# Varying a minibinder against a bacterial ankyrin

The binder covers a mixed surface on its target, a bacterial ankyrin. Helices and loops near the target's N-terminus form one part, while strands and loops from later in the chain supply aromatic and charged side chains.

Target sequence: MGIIWEGITDGSVLNENARSLRHRLADATKSYDWAAVLTVLRDHRDLVNTTRPGGASFFAPLHQAAHGDAPASVCEELVQLGAWRMLETARGERPIDIAERCGHRRARDILRPTLARRVPAGILLVIQSHFHDVIRGRAERLVGQAGLRLPPLAPLLEMPQETEPVWFAIPGMYGGFSYHLRRDGVDATLVAESWCRVVGGSGQRHEITSAGARLVDEGFV

The starting minibinder, 66 residues long: MSLKNLNPLQFLRKMLEMIERSGFDVDFEKFLKDFSEDLGIDPNSEEYKKLREIVDEFSERAKKAQ

Predicted complex (target, then binder):
Amino acid sequence: MGIIWEGITDGSVLNENARSLRHRLADATKSYDWAAVLTVLRDHRDLVNTTRPGGASFFAPLHQAAHGDAPASVCEELVQLGAWRMLETARGERPIDIAERCGHRRARDILRPTLARRVPAGILLVIQSHFHDVIRGRAERLVGQAGLRLPPLAPLLEMPQETEPVWFAIPGMYGGFSYHLRRDGVDATLVAESWCRVVGGSGQRHEITSAGARLVDEGFV
Amino acid sequence: MSLKNLNPLQFLRKMLEMIERSGFDVDFEKFLKDFSEDLGIDPNSEEYKKLREIVDEFSERAKKAQ
């Protein structure tokens, strides 16, 4: 089961149980109750990179662990559950940046990103921009209505299996986007597969480089 | 593969499972209406009754999860 980019800012897109669970997780991380945090995440692994619905800081559990000087074993388990070291808060801080700012050192080795891919940051940001254009081209109204944060690509650089796609679901689309960096080749290429129930229920596959997005397959839903 | 070549019940169940995983708050009546219209399924048909049963199953699961 692949990791999820959730992107939710507006809790009203969630059912009551899902909203309550995310608030319970956020409360536990803010209070540094690591036993409670890990109990929730072991049962609900999809939430490992989620943030508080309605929140503005975009602290995920690993950001809070860095801020709260969590034991290295806690940070290690969060990473094993899928927490991204390259994920940034609203201020643009990764977990290790937060730990450094706070003077916390005991989890530093765990929080340091281990990159599986080298892609120049400028190139990756251009690819990200093209990917976001593809998403808006299929689902702009739904993304806007839900207030979704579109997927950052930096976390793909640390993921141990580049062929394991990240899933990004969009409320009202009854589908979403599955994306990953292609392993072979000298140039960075993002492969994005998407589903949209509306208008023929078509699936699409795009290959996205710094030069742009190219539709390479279409038709199945 | 076009939607007309899929078993509509299997496709519907798969979509509802994905929705359930997301935690999204779904208007199940609107979903059924949109789904059946996209596939050209007559609301008075036996096929629609079967779709309704599956949607009702997931709607009940969503209520119990709250």

All structures and changes in binding here come from computed predictions of the interface, not from measurements. Each trial makes one or more replacements in the running best, which is initially the starting design.

## Trial 1: F24G, F31H and D34A

After F24G, F31H and D34A, the binder is predicted to bind far more loosely. In the starting design, loop residue F24 rests against target A169, I170 and P171. On binder helix 2, F31 meets target Y174, and D34 forms a salt bridge with target R197. The replacements remove a ring, make another more polar and delete a charge. The variant cannot be placed reliably, and no single replacement can be blamed.

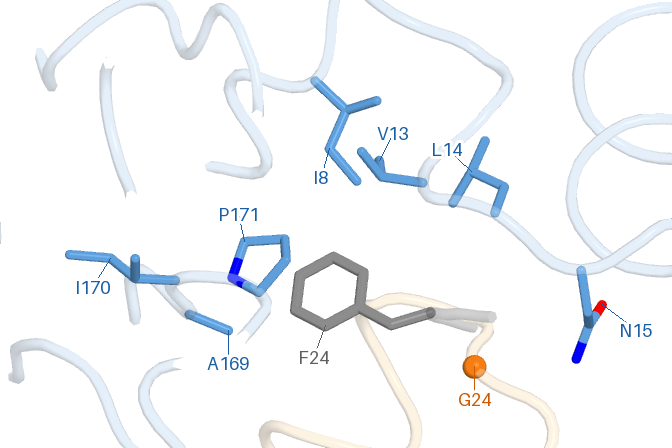
F24G near target A169, I170 and P171, with the old side chain gray, the new one orange and target residues blue. The close-ups each come from a single predicted structure, whose polar contacts are dashed; only those that persist from model to model count as bonds in the text.

## Trial 2: R21W and F24G

In the R21W and F24G variant, predicted recognition of the target is poorer than in the running best. R21, on binder helix 1, touches target M1 and I4, hydrogen-bonds to the target's G2 backbone and pairs with its D46. Tryptophan cannot form that salt bridge, and glycine again removes the loop's ring. Either loss could matter, but the new pose is uncertain.

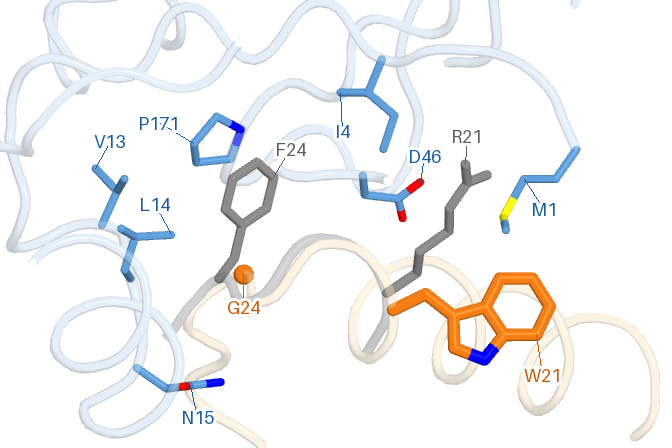
R21W and F24G laid onto the earlier design's pose, near target I4, D46 and P171.

## Trial 3: F24E and F31Y

Here the binder carries F24E and F31Y, and is expected to underperform the running best. Glutamate would bring a charge to the nonpolar patch that binder F24 covers, while tyrosine adds a hydroxyl near target Y174. Burying a charge is usually costly, though without a dependable pose this explanation remains an inference.

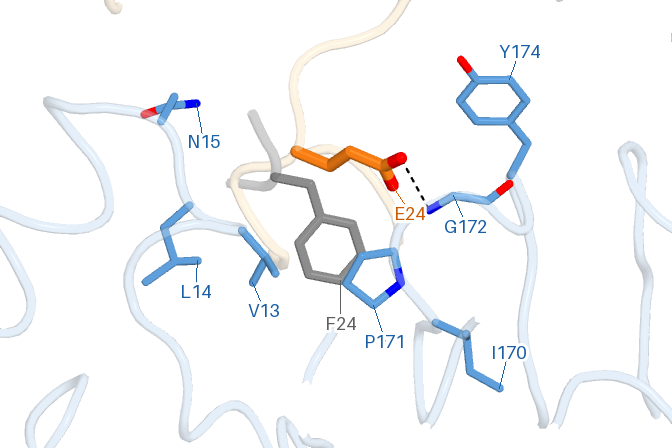
F24E beside target V13, I170 and P171.

## Trial 4: R21M and F24W

After R21M and F24W, the binder is predicted to hold the target more loosely. Methionine gives up the charge that pairs with target D46, and tryptophan keeps binder position 24 aromatic but enlarges it. The modelled placement is too uncertain to show whether the bigger ring fits.

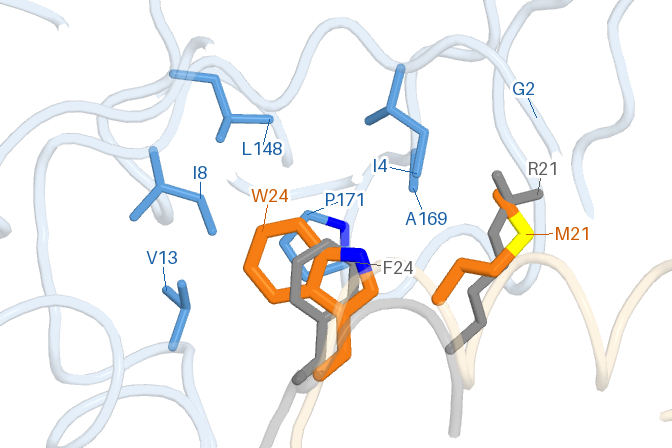
F24W and R21M with target I4, I8, A169 and P171.

## Trial 5: M15I and D25K

With M15I and D25K, computed recognition improves over the running best. On binder helix 1, I15 keeps methionine's contact with target Y174 but not with target R197. In the binder's loop, K25 retains the backbone hydrogen bond to target V13 and adds a bond to the target's S12 backbone. That addition may outweigh lysine's closeness to the positive target R19, although the replacements are not tested separately. Both are carried forward.

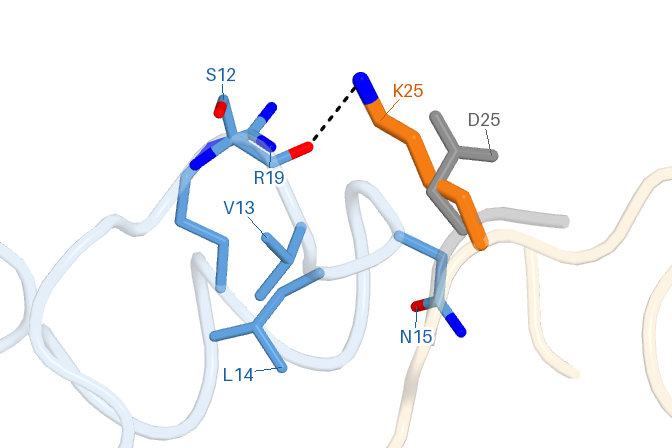
D25K among target S12, V13 and R19.

## Trial 6: F11Q

Carrying F11Q, the binder is predicted to outperform the running best. F11, on helix 1, lies against target W195 and V221, whereas glutamine only grazes target R197. Elsewhere, binder M1, I15 and M18 gain packing against target W167, R197 and Y174, respectively, while binder R21 and F24 lose some. Removing the ring may let the neighbouring residues settle better. Q11 is kept.

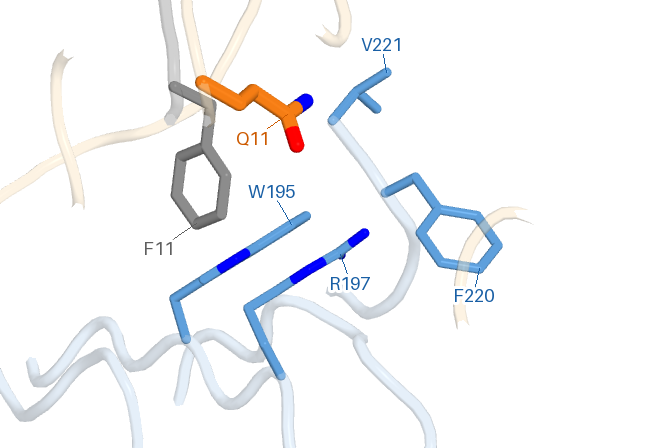
F11Q near target W195, R197 and V221.

## Trial 7: M1I, M18W and K25T

After M1I, M18W and K25T, predicted binding is weaker. Binder I1 still touches target W167. On helix 1, W18 reaches target M1 and W195 but gives up target A169, Y174 and G175, and binder T25 lacks the hydrogen bond to target S12. These losses may outweigh new contacts around target R197.

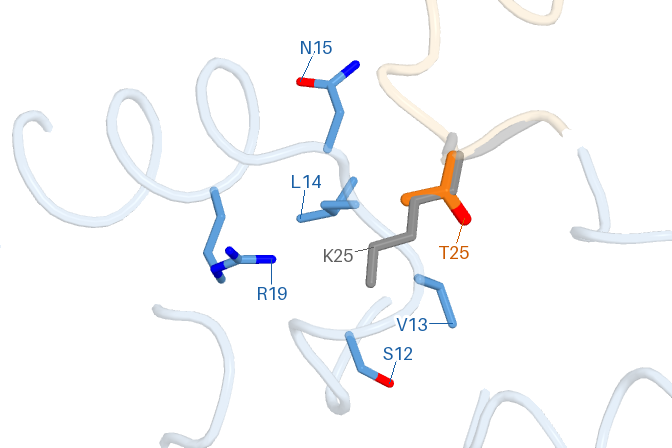
K25T alongside target S12, V13, L14 and N15.

## Trial 8: Q11E and A65S

In the Q11E and A65S variant, modelled recognition is poorer than in the running best. Binder E11 gains a salt bridge with target R197, but position 65, on helix 3, loses its backbone hydrogen bond to target N17. Binder M1, L3 and I15 also lose packing on target W167, W195 and Y174, respectively. A new charge pair apparently need not compensate for losses elsewhere.

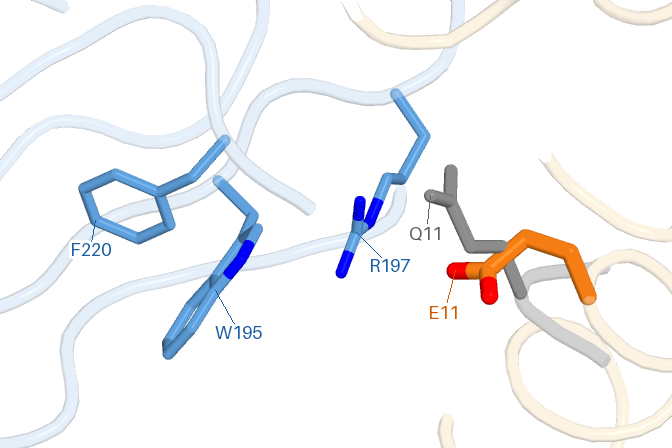
Q11E with target W195, R197 and F220.

## Trial 9: S22H

The binder carrying S22H is expected to bind better than the running best. Serine at this helix 1 position scarcely reaches the target. Histidine packs against target I4 and A169 and hydrogen-bonds to target W167, so it seems to fill available space while finding a polar partner. H22 joins the running best.

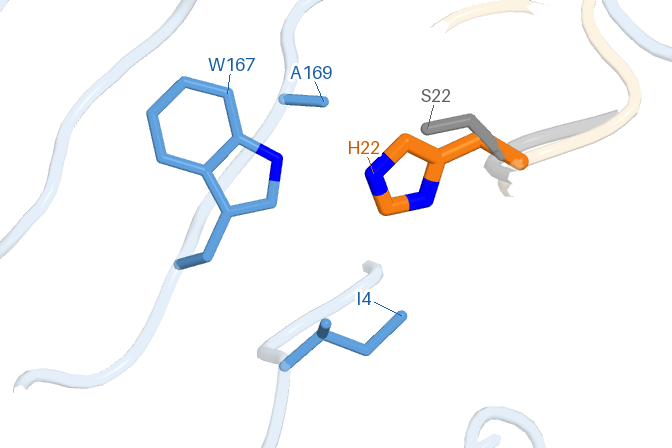
S22H beside target I4, W167 and A169.

## Trial 10: H22W

After H22W, the binder is predicted to bind more loosely. Tryptophan contacts target I4, W167 and A169, and its backbone bonds to target R22. However, the hydrogen bond to target W167 disappears, as does binder K4's contact with target F220. Side-chain polar interactions may count for more here than added bulk.

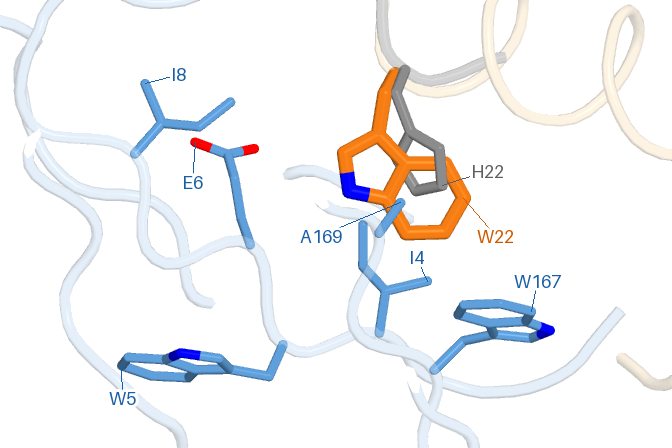
H22W among target I4, E6, W167 and A169.

## Trial 11: K4S and F24W

With K4S and F24W, predicted recognition falls far below that of the running best. In the binder's N-terminal loop, S4 loses lysine's packing on target F220, and binder M1 loses its backbone bond to target W195. Binder W24 still covers target A169 and P171, exchanging target I8 for I170. A loosened N-terminus may contribute, but the contacts do not fully explain so large a drop.

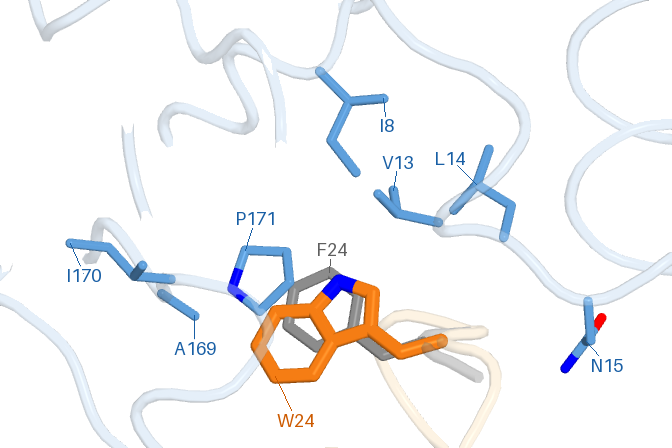
F24W near target I8, A169, I170 and P171.

## Trial 12: F24K and K25A

Here the binder carries F24K and K25A, and is predicted to trail the running best by a wide margin. Lysine substitutes a charge for the ring lying on target I8, A169 and P171, while alanine cannot make the side-chain bond to target S12. No trustworthy pose emerges to confirm either explanation.

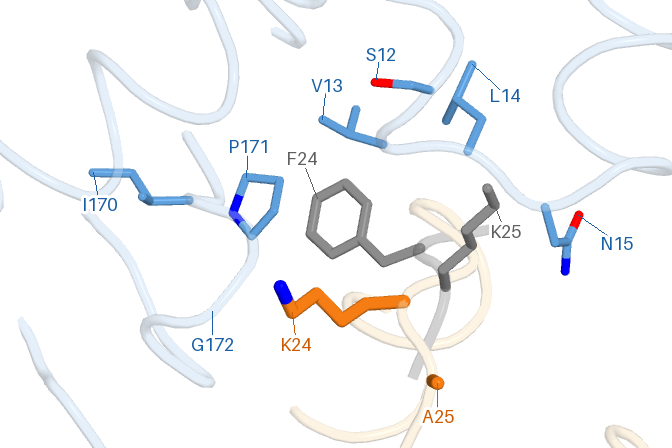
F24K and K25A with target S12, V13, I170 and P171.

## Trial 13: M18Y

After M18Y, the binder's grip is expected to be weaker. Methionine fits against target W167, Y174 and G175. Tyrosine keeps the first and reaches target M1, but leaves the other two. Binder M1 and R21 also lose contacts. Tryptophan shifts similarly in trial 7, suggesting that a flexible chain suits this site better than a large ring.

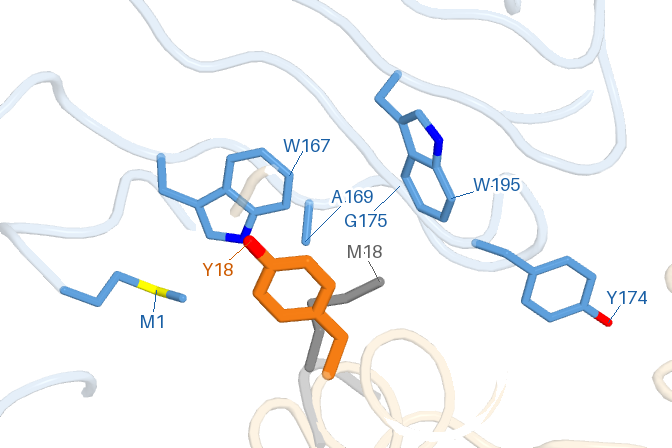
M18Y among target M1, W167, Y174 and G175.

## Trial 14: D38N and L39F

In the D38N and L39F variant, computed recognition about equals that of the running best. On binder helix 2, N38 forfeits the salt bridge to target R197, while F39 leans on that arginine as leucine does. The effects may be small or may cancel. Neither replacement is kept.

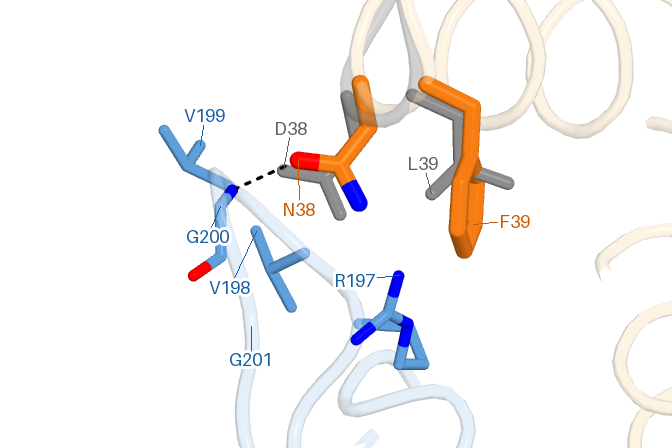
D38N and L39F beside target R197, V199 and G201.

## Trial 15: L3Y, R21E and L39E

Carrying L3Y, R21E and L39E, the binder is expected to roughly match the running best. Binder Y3 keeps target W195 but loses target V221. Binder E21 gives up the salt bridge with target D46, while binder E39 gains one with target R197. Gains and losses plausibly balance, and the running best stays unchanged.

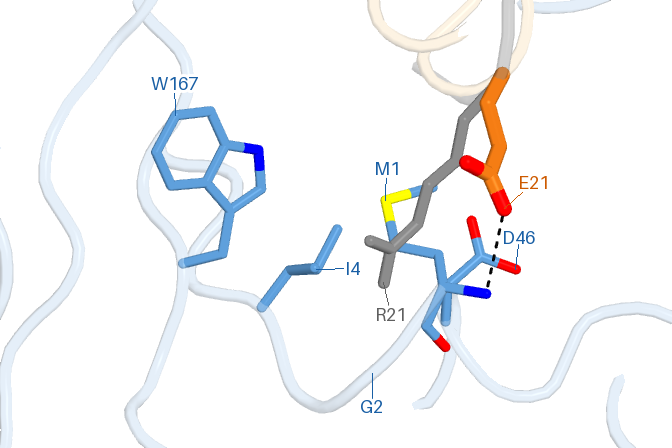
R21E near target M1, G2 and D46.

## Trial 16: K4E, Q11L and R21P

After K4E, Q11L and R21P, the binder is predicted to bind much more weakly. Proline loses arginine's bonds to target G2 and D46 and, lacking a backbone NH, may disturb helix 1. With E4, the binder's N-terminal loop gains bonds to target V221, while binder M1 lets go of target W167 and W195. Binder L11, like glutamine, makes little contact. The individual effects cannot be separated.

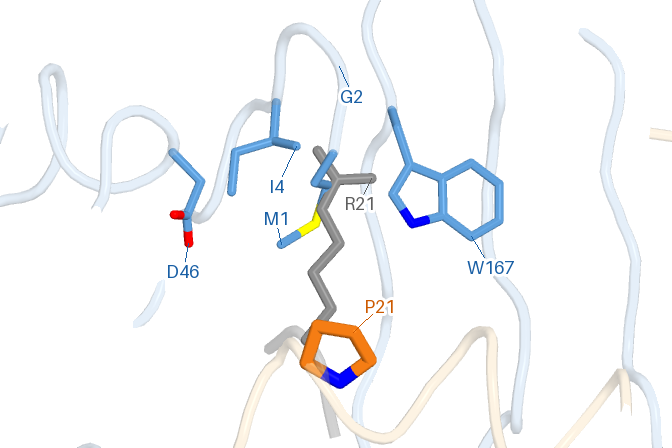
R21P with target M1, G2, I4 and D46.

## Trial 17: S2D, H22R and L39N

In the S2D, H22R and L39N variant, predicted recognition is improved over the running best. Binder R22 retains packing on target I4 and A169 and forms salt bridges with target E6 and D46. Binder N39 trades packing on target R197 for a hydrogen bond. Binder D2 sits near the like-charged target E193, but binder K4 now pairs with that glutamate. The new salt bridges are a plausible cause, though no replacement is isolated. All three are kept.

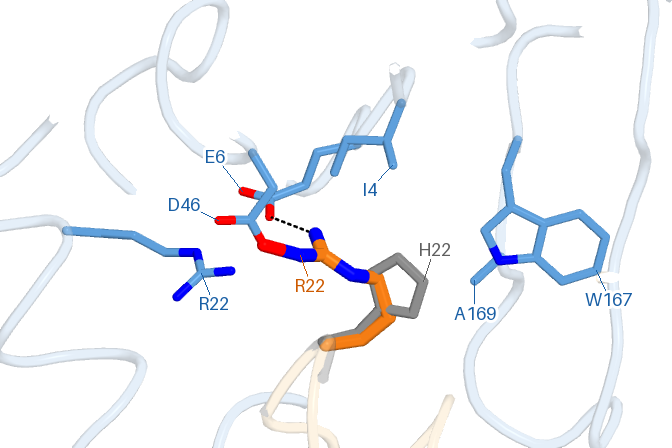
H22R among target I4, E6, R22, D46 and A169.

## The overall best design

The trial 17 variant ranks highest: MDLKNLNPLQQLRKILEMIERRGFKVDFEKFLKDFSEDNGIDPNSEEYKKLREIVDEFSERAKKAQ

It differs from the start by S2D, F11Q, M15I, S22R, D25K and L39N. Its predicted binding is far better than the start's, and its interface is modelled with confidence.

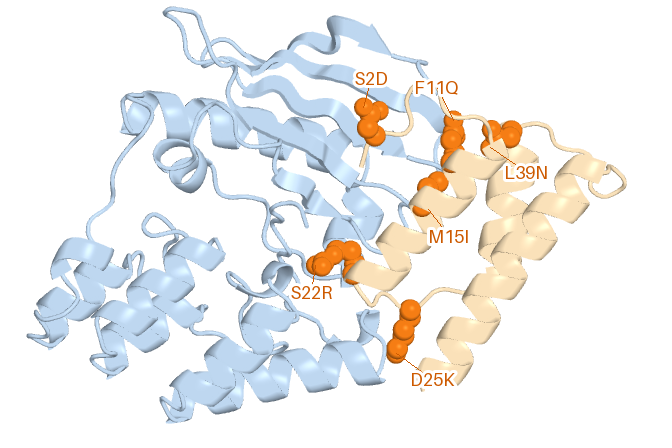
The whole final complex, with the target pale blue, the binder pale orange and side chains that differ from the start as orange spheres.

## What this target wants from a binder

The predictions favor phenylalanine at binder position 24, against target I8, A169, I170 and P171. Every variant replacing it fares worse, although each also carries other replacements. On either side, binder G23 and K25 pair backbones with target N15 and V13, and the lysine also bonds to target S12.

On helix 1, they favor glutamine over phenylalanine at 11, nonpolar isoleucine at 15 near target Y174, and flexible methionine at 18 against target W167. Binder position 22 does best with a side chain that both packs and makes polar bonds, such as histidine or, in the best design, arginine reaching target E6 and D46.

On helix 2, the favored design sets F31 and D34 against target Y174 and offers D38 and N39 to target R197, though these last two positions appear tolerant. The binder's N-terminal M1, L3 and K4 cover target W167, W195 and F220.

The predictions argue against large rings at binder position 18 and tryptophan at 22. Less directly, from combined replacements, they also disfavor glycine, tryptophan or a charge at 24, proline at 21, and loss of the lysine at 4.